Client: The target is the Bacteroidota co-chaperone DjlA N-terminal domain-containing protein: MGVEKDYLMRQLMMLFEVIQKILRHRRKGEDEEAEKQIQFFYEYLKIDEDVEKLSVEALIDLLEKDKNLVNEQLEMVAFVLKEQGELADSDDKRLDFFRKSYFILQKVERESISFSIDRQMKIAELSAYLN

The starting nanobody is: QLQLVETGGGLVKPGGSLRLSCVVSGFSLDDYYMAWVRQAPGKELEWVSDIMVGKDFTYYADSVKGRFTISTDNAKNTLYLQMSSLKPEDTAVYYCARVELLGVALQIYWGQGTQVTVSS

Folding the sequences together gives this model.
């Protein structure tokens, strides 16, 4: 029975579409529209909590233990966190979002048995900024 | 070698119909999630429909429900999108896509796209 995987796949395809909208709006300087898509992303995953107010450790616990998200979903959250860092209006917010994205991507990388060029590139970009 | 080739696009009047085809090679259609994704001029990508062959698992965007039907012919390794009651807002480049998880990462392989234009 692949029903649970099929529903995960449908969800991941929807989240991919949302992430593409975030990227397109940010690249066009349409920050309010990008933020609306970010809001939709979190609402779709039922994440009501203000992620800015959580430590990286508390965020990971929330996502995995409270929301029961799996690494496929965590990777997409990390992609959105990176975009939130790109949109941030202060250095402190940017560093906070980038750090959260970096730690989640590192976690997913350690737990994945397969290679992802996109994840590796994002880790490298974040590492260069943070270190 | 993996290929996805879309055909069947063209110019059609509002209310008309078209059937898009995507012939795949290098893999068996029924082993993967397959999708139709469109992009209108100046607009974002829109996920139109998807199907997992043999699992009765289909999806349609609200904008196309009741007007579009996704289907496959596994013997011909071909994915279809039957489009009916076409509207000017359906004007877009339509892409065939294969979607899979590589580990935890979503991997998408795109065709070249076919233009659909709905105009008076």
């Amino acid at each position: 029975m692949g029903v649970e995987k099929d529903y995960l796949m449908r969800q991941l395809m929807m989240l991919f579409e949302v992430i593409q909208k975030i990227l397109r709006h940010r690249r066009k300087g349409e920050d309010e529209e990008a933020e609306k898509q970010i809001q939709f992303f979190y609402e779709y995953l039922k994440i009501d909590e203000d992620v800015e107010k959580l430590s990286v450790e508390a965020l990971i616990d929330l996502l995995e233990k409270d929301k029961n998200l799996v690494n496929e979903q965590l990777e997409m959250v990390a992609f959105v966190l990176k975009e939130q860092g790109e949109l941030a209006d202060s250095d402190d917010k940017r560093l906070d979002f980038f750090r959260k994205s970096y730690f989640i991507l590192q976690k997913v990388e350690r737990e994945s048995i397969s290679f992802s060029i996109d994840r590796q590139m994002k880790i490298a970009e974040l590492s260069a900024y943070l270190n | 070698q993996l290929q996805l080739v879309e055909t069947g696009g063209g110019l059609v009047k509002p209310g008309g119909s078209l059937r898009l085809s995507c012939v795949v090679s290098g893999f068996s259609l029924d082993d993967y999630y397959m999708a139709w994704v469109r992009q209108a001029p100046g607009k974002e990508l829109e996920w139109v429909s998807d199907i997992m062959v043999g699992k009765d698992f289909t999806y349609y965007a609200d904008s196309v429900k009741g007007r579009f039907t996704i289907s496959t012919d596994n013997a011909k390794n071909t994915l279809y999108l039957q489009m009916s009651s076409l509207k000017p807002e359906d004007t877009a480049v339509y892409y065939c896509a294969r979607v899979e998880l590589l580990g935890v990462a979503l991997q998408i392989y795109w065709g070249q796209g076919t233009q659909v234009t709905v105009s008076s």

Consultant: Every structure and outcome here is a computed prediction, not an experimental measurement.

Client: What does the binder mutation D31N do to binding?

Consultant: It greatly reduces predicted binding. D31, in CDR1, has no steady contact with the target, yet with asparagine the binder cannot be placed reliably. The contacts don't explain this loss.

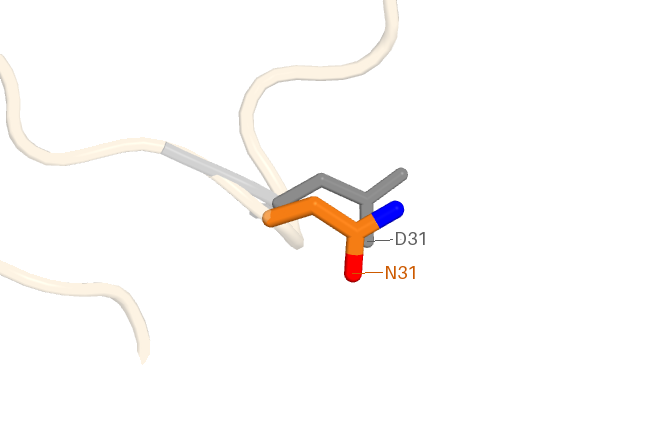
D31N overlaid on the parent's pose, with the old side chain gray and the new one orange; target residues, blue in close-ups, are too distant to appear. In every panel, a dashed line is a polar contact in that particular model; the text goes by what most predictions agree on, which may be fewer bonds.

Client: With M52A, does the binder become less sticky toward the target?

Consultant: No, it is predicted to become stickier, and this design becomes the parent sequence. Methionine and alanine at this CDR2 position both just graze the target's D6, so the contacts offer no clear reason.

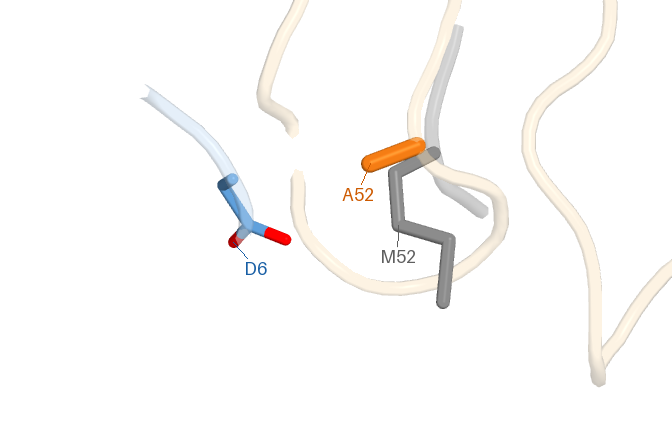
M52A beside the target's D6.

Client: Is the design with K55S and A105S worse at binding than the parent sequence?

Consultant: No, it's predicted to be better, and both mutations are carried forward. In CDR2, K55 gives up a salt bridge to the target's D6, which serine only brushes. In CDR3, A105 hardly reaches the target's E75 and S116, whereas serine hydrogen-bonds to both and to R119. The binder's W47 also loses a backbone hydrogen bond to the target's E17. The hydroxyl at 105 plausibly suits its polar surroundings, but the mutations come together, so neither gets sole credit.

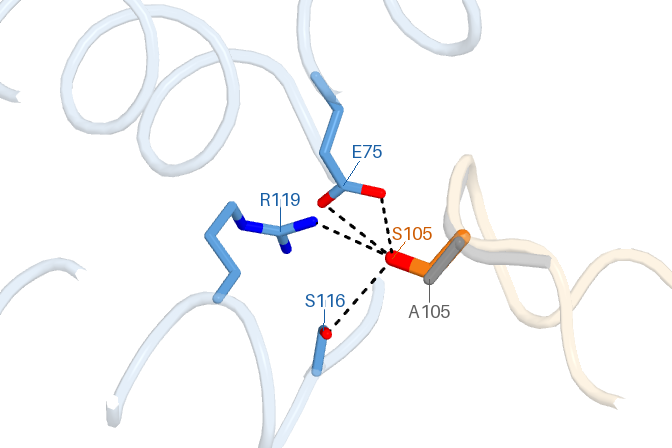
A105S with the target's E75, S116 and R119.

Client: Verdict on F57L?

Consultant: Detrimental to predicted binding, so F57 stays. Its ring, in CDR2, lies against the target's D6, Y7 and R10, while leucine keeps only D6. A broad aromatic face probably spans this stretch better than a smaller, branched side chain.

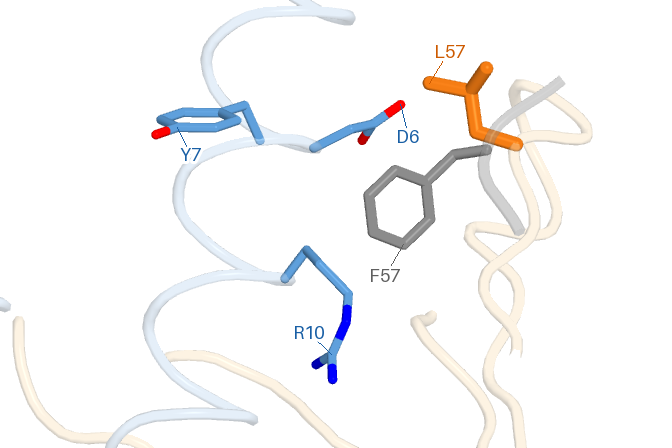
F57L with the target's D6, Y7 and R10.

Client: Summarise the binding consequence of V104N.

Consultant: Sharply reduced binding is predicted. V104, in CDR3, rests against the target's N71 and E72, and the asparagine design has no dependable bound arrangement. Although those neighbours are polar, the spot may favor a compact nonpolar group over an amide that must shed water to fit.

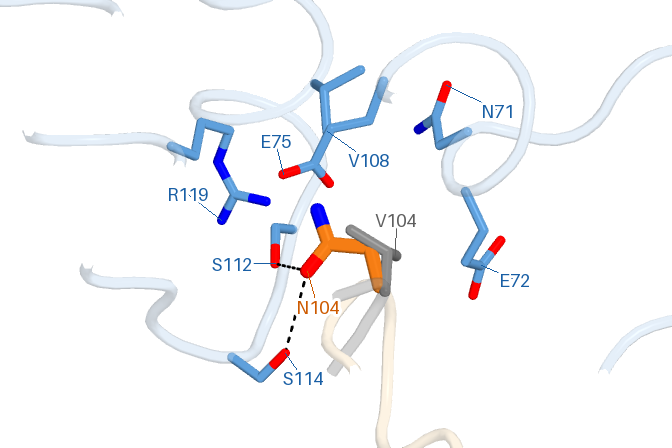
V104N among the target's N71, E72, E75, V108, S112, S114 and R119.

Client: Does L106Y make the binder less sticky?

Consultant: Yes, far less sticky in the prediction. L106, in CDR3, nestles into a hydrophobic patch formed by the target's M9, L12, M13, F16 and M76. With tyrosine, no convincing complex emerges. Its larger ring and polar hydroxyl probably fit that patch poorly.

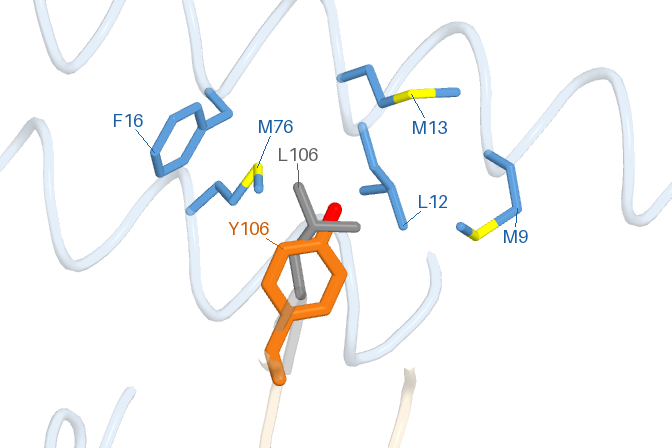
L106Y overlaid on the parent's pose, with the target's M9, L12, M13, F16 and M76.

Client: Does L102F with S105N bind worse than the parent sequence?

Consultant: Yes, it's predicted to be much worse. In the parent's CDR3, L102 skims the target's S114 and F115, while S105 hydrogen-bonds to E75, S116 and R119. The mutated binder's placement is uncertain. Either larger side chain could crowd the loop, and their effects can't be separated here.

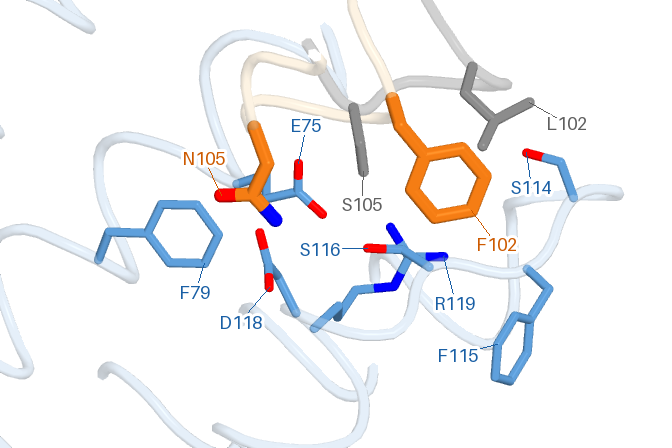
L102F and S105N overlaid on the parent's pose, near target residues including E75, S114, F115, S116 and R119.

Client: Your verdict on Y33V?

Consultant: Strongly detrimental, as modelled. Y33, in CDR1, hydrogen-bonds to the target's D6 and leans against D6 and M9. The valine design yields no trustworthy binding mode, probably because valine has neither the ring's reach nor its hydroxyl.

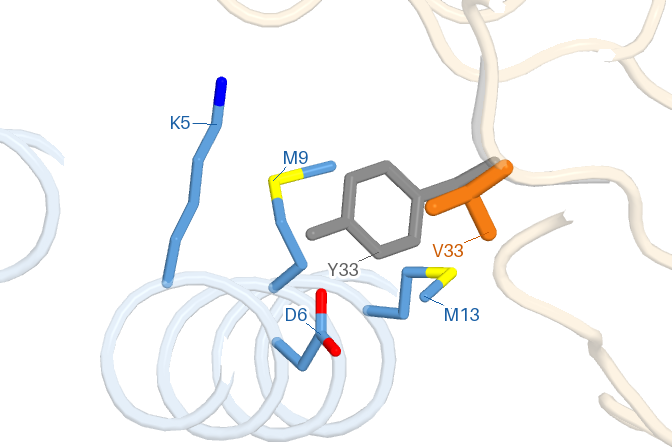
Y33V overlaid on the parent's pose, with the target's K5, D6, M9 and M13.

Client: How does D50Q affect binding?

Consultant: Computed binding falls steeply. D50, in CDR2, forms a salt bridge with the target's R10 and sits against R10 and M13. With glutamine, the complex is poorly defined. A neutral amide can hydrogen-bond but cannot replace the charge pairing, which is the likely problem, though its extra length may also matter.

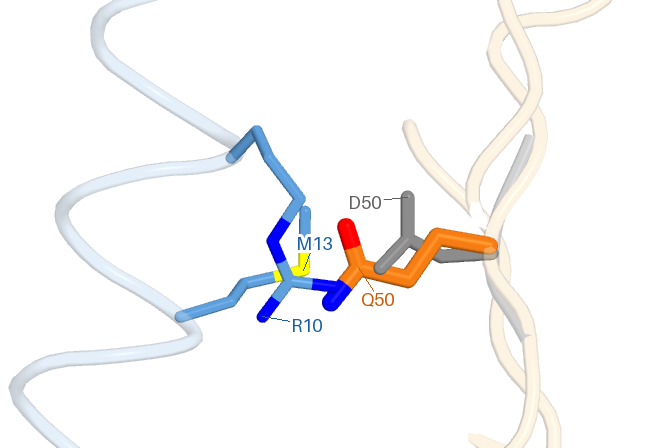
D50Q overlaid on the parent's pose, with the target's R10 and M13.

Client: With V99H and L102T, is the binder less sticky?

Consultant: Yes, it is expected to be much less sticky. In CDR3, V99 meets the target's M13, and L102 lightly touches S114 and F115. With both mutations, the binder has no reliable position. A bulkier, more polar histidine may sit badly against methionine, but the threonine could contribute too.

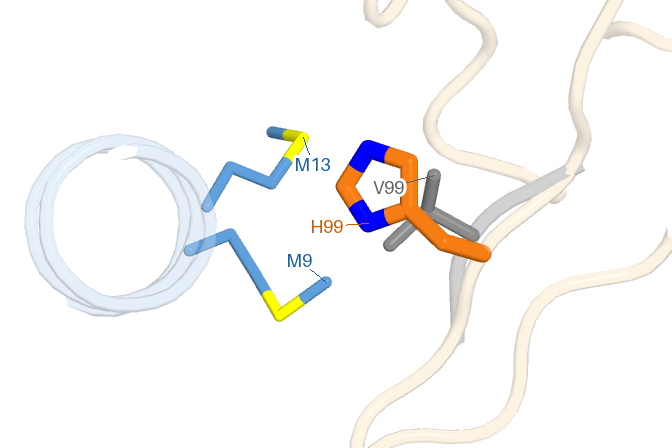
V99H overlaid on the parent's pose, with the target's M9 and M13.

Client: Is V104A worse at binding than the parent sequence?

Consultant: Yes, far worse by prediction. Alanine still contacts the target's N71 and E72, as valine does, while elsewhere the binder's D50 loses its close packing against the target's R10. That hardly explains so large a drop. Taken with V104N, it suggests that both valine's bulk and its nonpolar character matter.

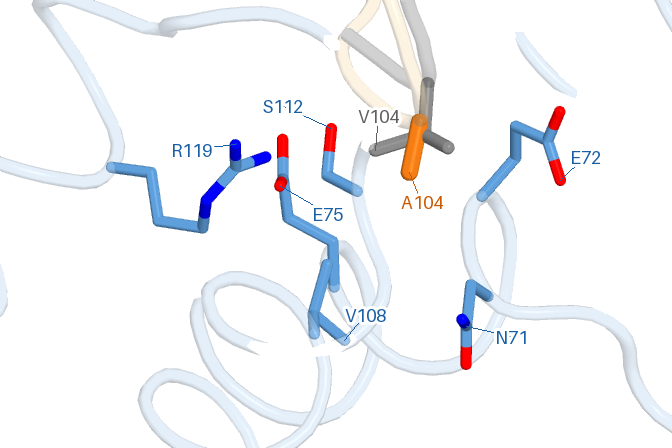
V104A among the target's N71, E72, E75, V108, S112 and R119.

Client: Verdict on S105G?

Consultant: Highly detrimental to modelled binding. Glycine removes the hydroxyl that hydrogen-bonds to the target's E75, S116 and R119, and no clear bound geometry remains. This supports a role for those bonds, although glycine may also make CDR3 too flexible.

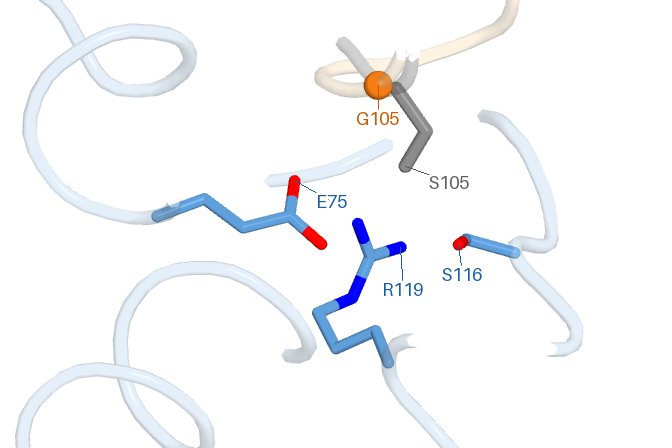
S105G with the target's E75, S116 and R119.

Client: Summarise what L101D and V104L together do to binding.

Consultant: They greatly weaken predicted binding. In CDR3, L101 lies against the target's M9, L12 and E72, and V104 against N71 and E72. This design can't be positioned with any certainty. Aspartate would bring a negative charge beside hydrophobic residues and a glutamate, and leucine might overfill position 104. Either could be responsible.

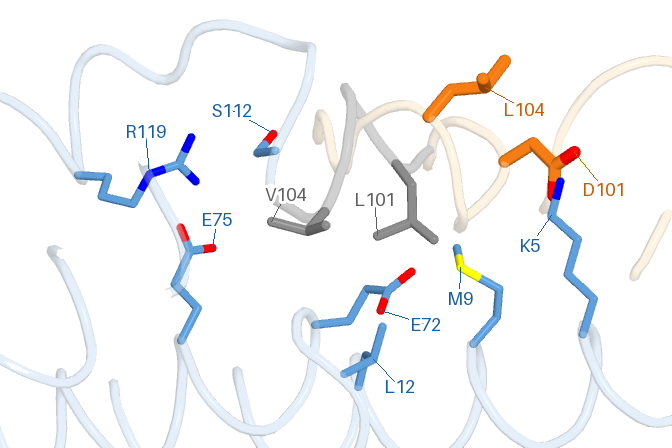
L101D and V104L overlaid on the parent's pose, with the target's K5, M9, L12, E72, E75, S112 and R119.

Client: Do D56G and I108P make the binder less sticky?

Consultant: Yes, much less, according to the prediction. D56, in CDR2, makes no consistent target contact, while I108, in CDR3, rests on the target's F16. With both changed, how the binder sits is unresolved. Proline could disturb that hydrophobic contact and distort the backbone, but an effect of the glycine can't be excluded.

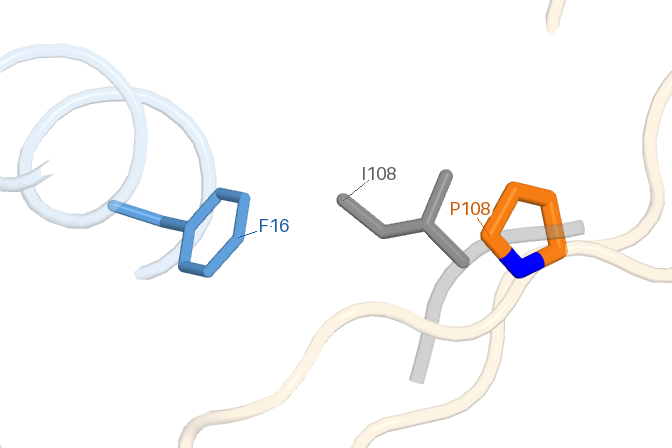
I108P beside the target's F16.

Client: Is L102I a worse binder than the parent sequence?

Consultant: Yes, it's predicted to be worse. Leucine brushes S114 and F115 in a target loop, whereas isoleucine brushes only S114. Such faint contacts explain little, though branching nearer the backbone may alter the shape of CDR3.

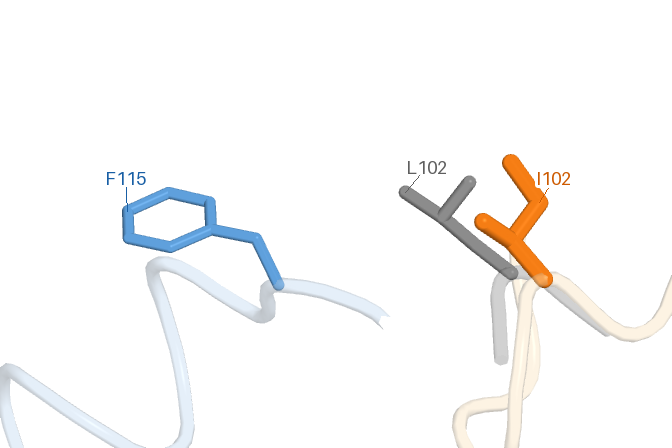
L102I beside the target's F115.

Client: What's the verdict on L101E?

Consultant: Severely detrimental to computed binding. Leucine's contacts with the target's M9, L12 and E72 give way to an ill-defined complex. Burying a carboxylate against nonpolar side chains, near another negative charge, is probably costly. That also fits the design containing L101D, and here no second mutation clouds the result.

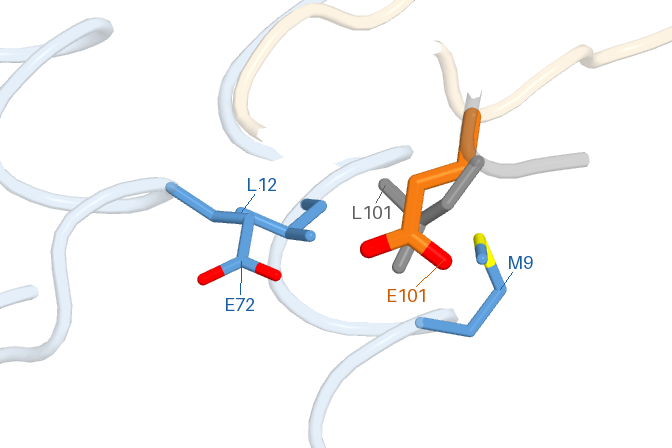
L101E with the target's M9, L12 and E72.

Client: What is the binding consequence of A52H?

Consultant: Enhanced binding is predicted, and this design becomes the parent sequence. Histidine, like alanine, only grazes the target's D6. Elsewhere, the binder's framework residue W110 gains contact with the target's F16, while the binder's D50 loses close packing against R10 but keeps the salt bridge. The benefit may come from a small shift in how the binder sits. Size alone can't explain it, since alanine outranks methionine and histidine outranks alanine.

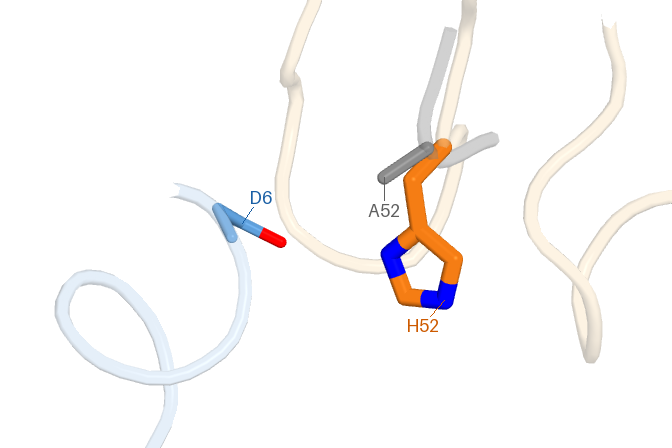
A52H beside the target's D6.

Client: Which design is best overall?

Consultant: The one carrying M52H, K55S and A105S relative to the start: QLQLVETGGGLVKPGGSLRLSCVVSGFSLDDYYMAWVRQAPGKELEWVSDIHVGSDFTYYADSVKGRFTISTDNAKNTLYLQMSSLKPEDTAVYYCARVELLGVSLQIYWGQGTQVTVSS

It is predicted to bind far better than the starting nanobody, with moderate confidence in the modelled interface. In this complex, the binder's S55 hydrogen-bonds to the target's D6, and W47 again has its backbone hydrogen bond to the target's E17.

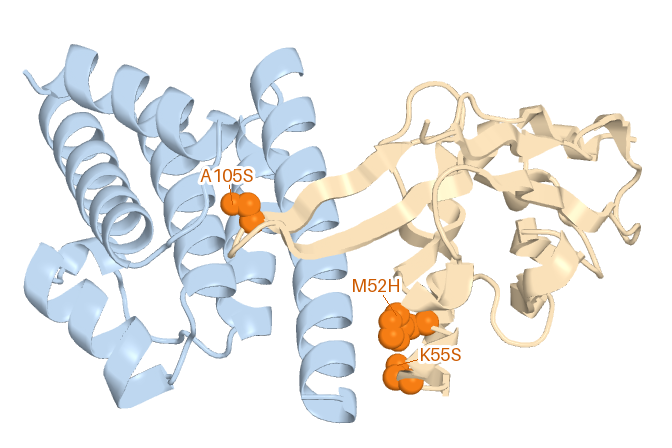
The whole final complex, with the target pale blue, the binder pale orange and the side chains that differ from the start as orange spheres.

Client: So what does this target want from a binder?

Consultant: The predictions favor well-fitted nonpolar side chains against the target's helical patch of M9, L12, M13, F16 and M76. The binder supplies V99, L101, L106 and I108 from CDR3, with the clearest evidence for the two leucines. Its framework residues W47 and W110 join in, though neither is varied here. Beside the target's N71 and E72, valine is preferred at binder position 104.

Around that core, they favor matched polar and aromatic groups on the binder: tyrosine at 33 for the target's D6 and M9, aspartate at 50 for R10, an aromatic ring at 57 across D6 and R10, and serine at 105 for E75, S116 and R119. Histidine at 52, aspartate at 31 and leucine at 102 are also preferred, for reasons the contacts leave unclear. Serine at 55 is supported only in combination with S105.

They disfavor an acidic residue at binder position 101, tyrosine at 106, a smaller or polar residue at 104, glycine at 105, a neutral amide at 50 or 31, and smaller aliphatic replacements for the rings at 33 and 57.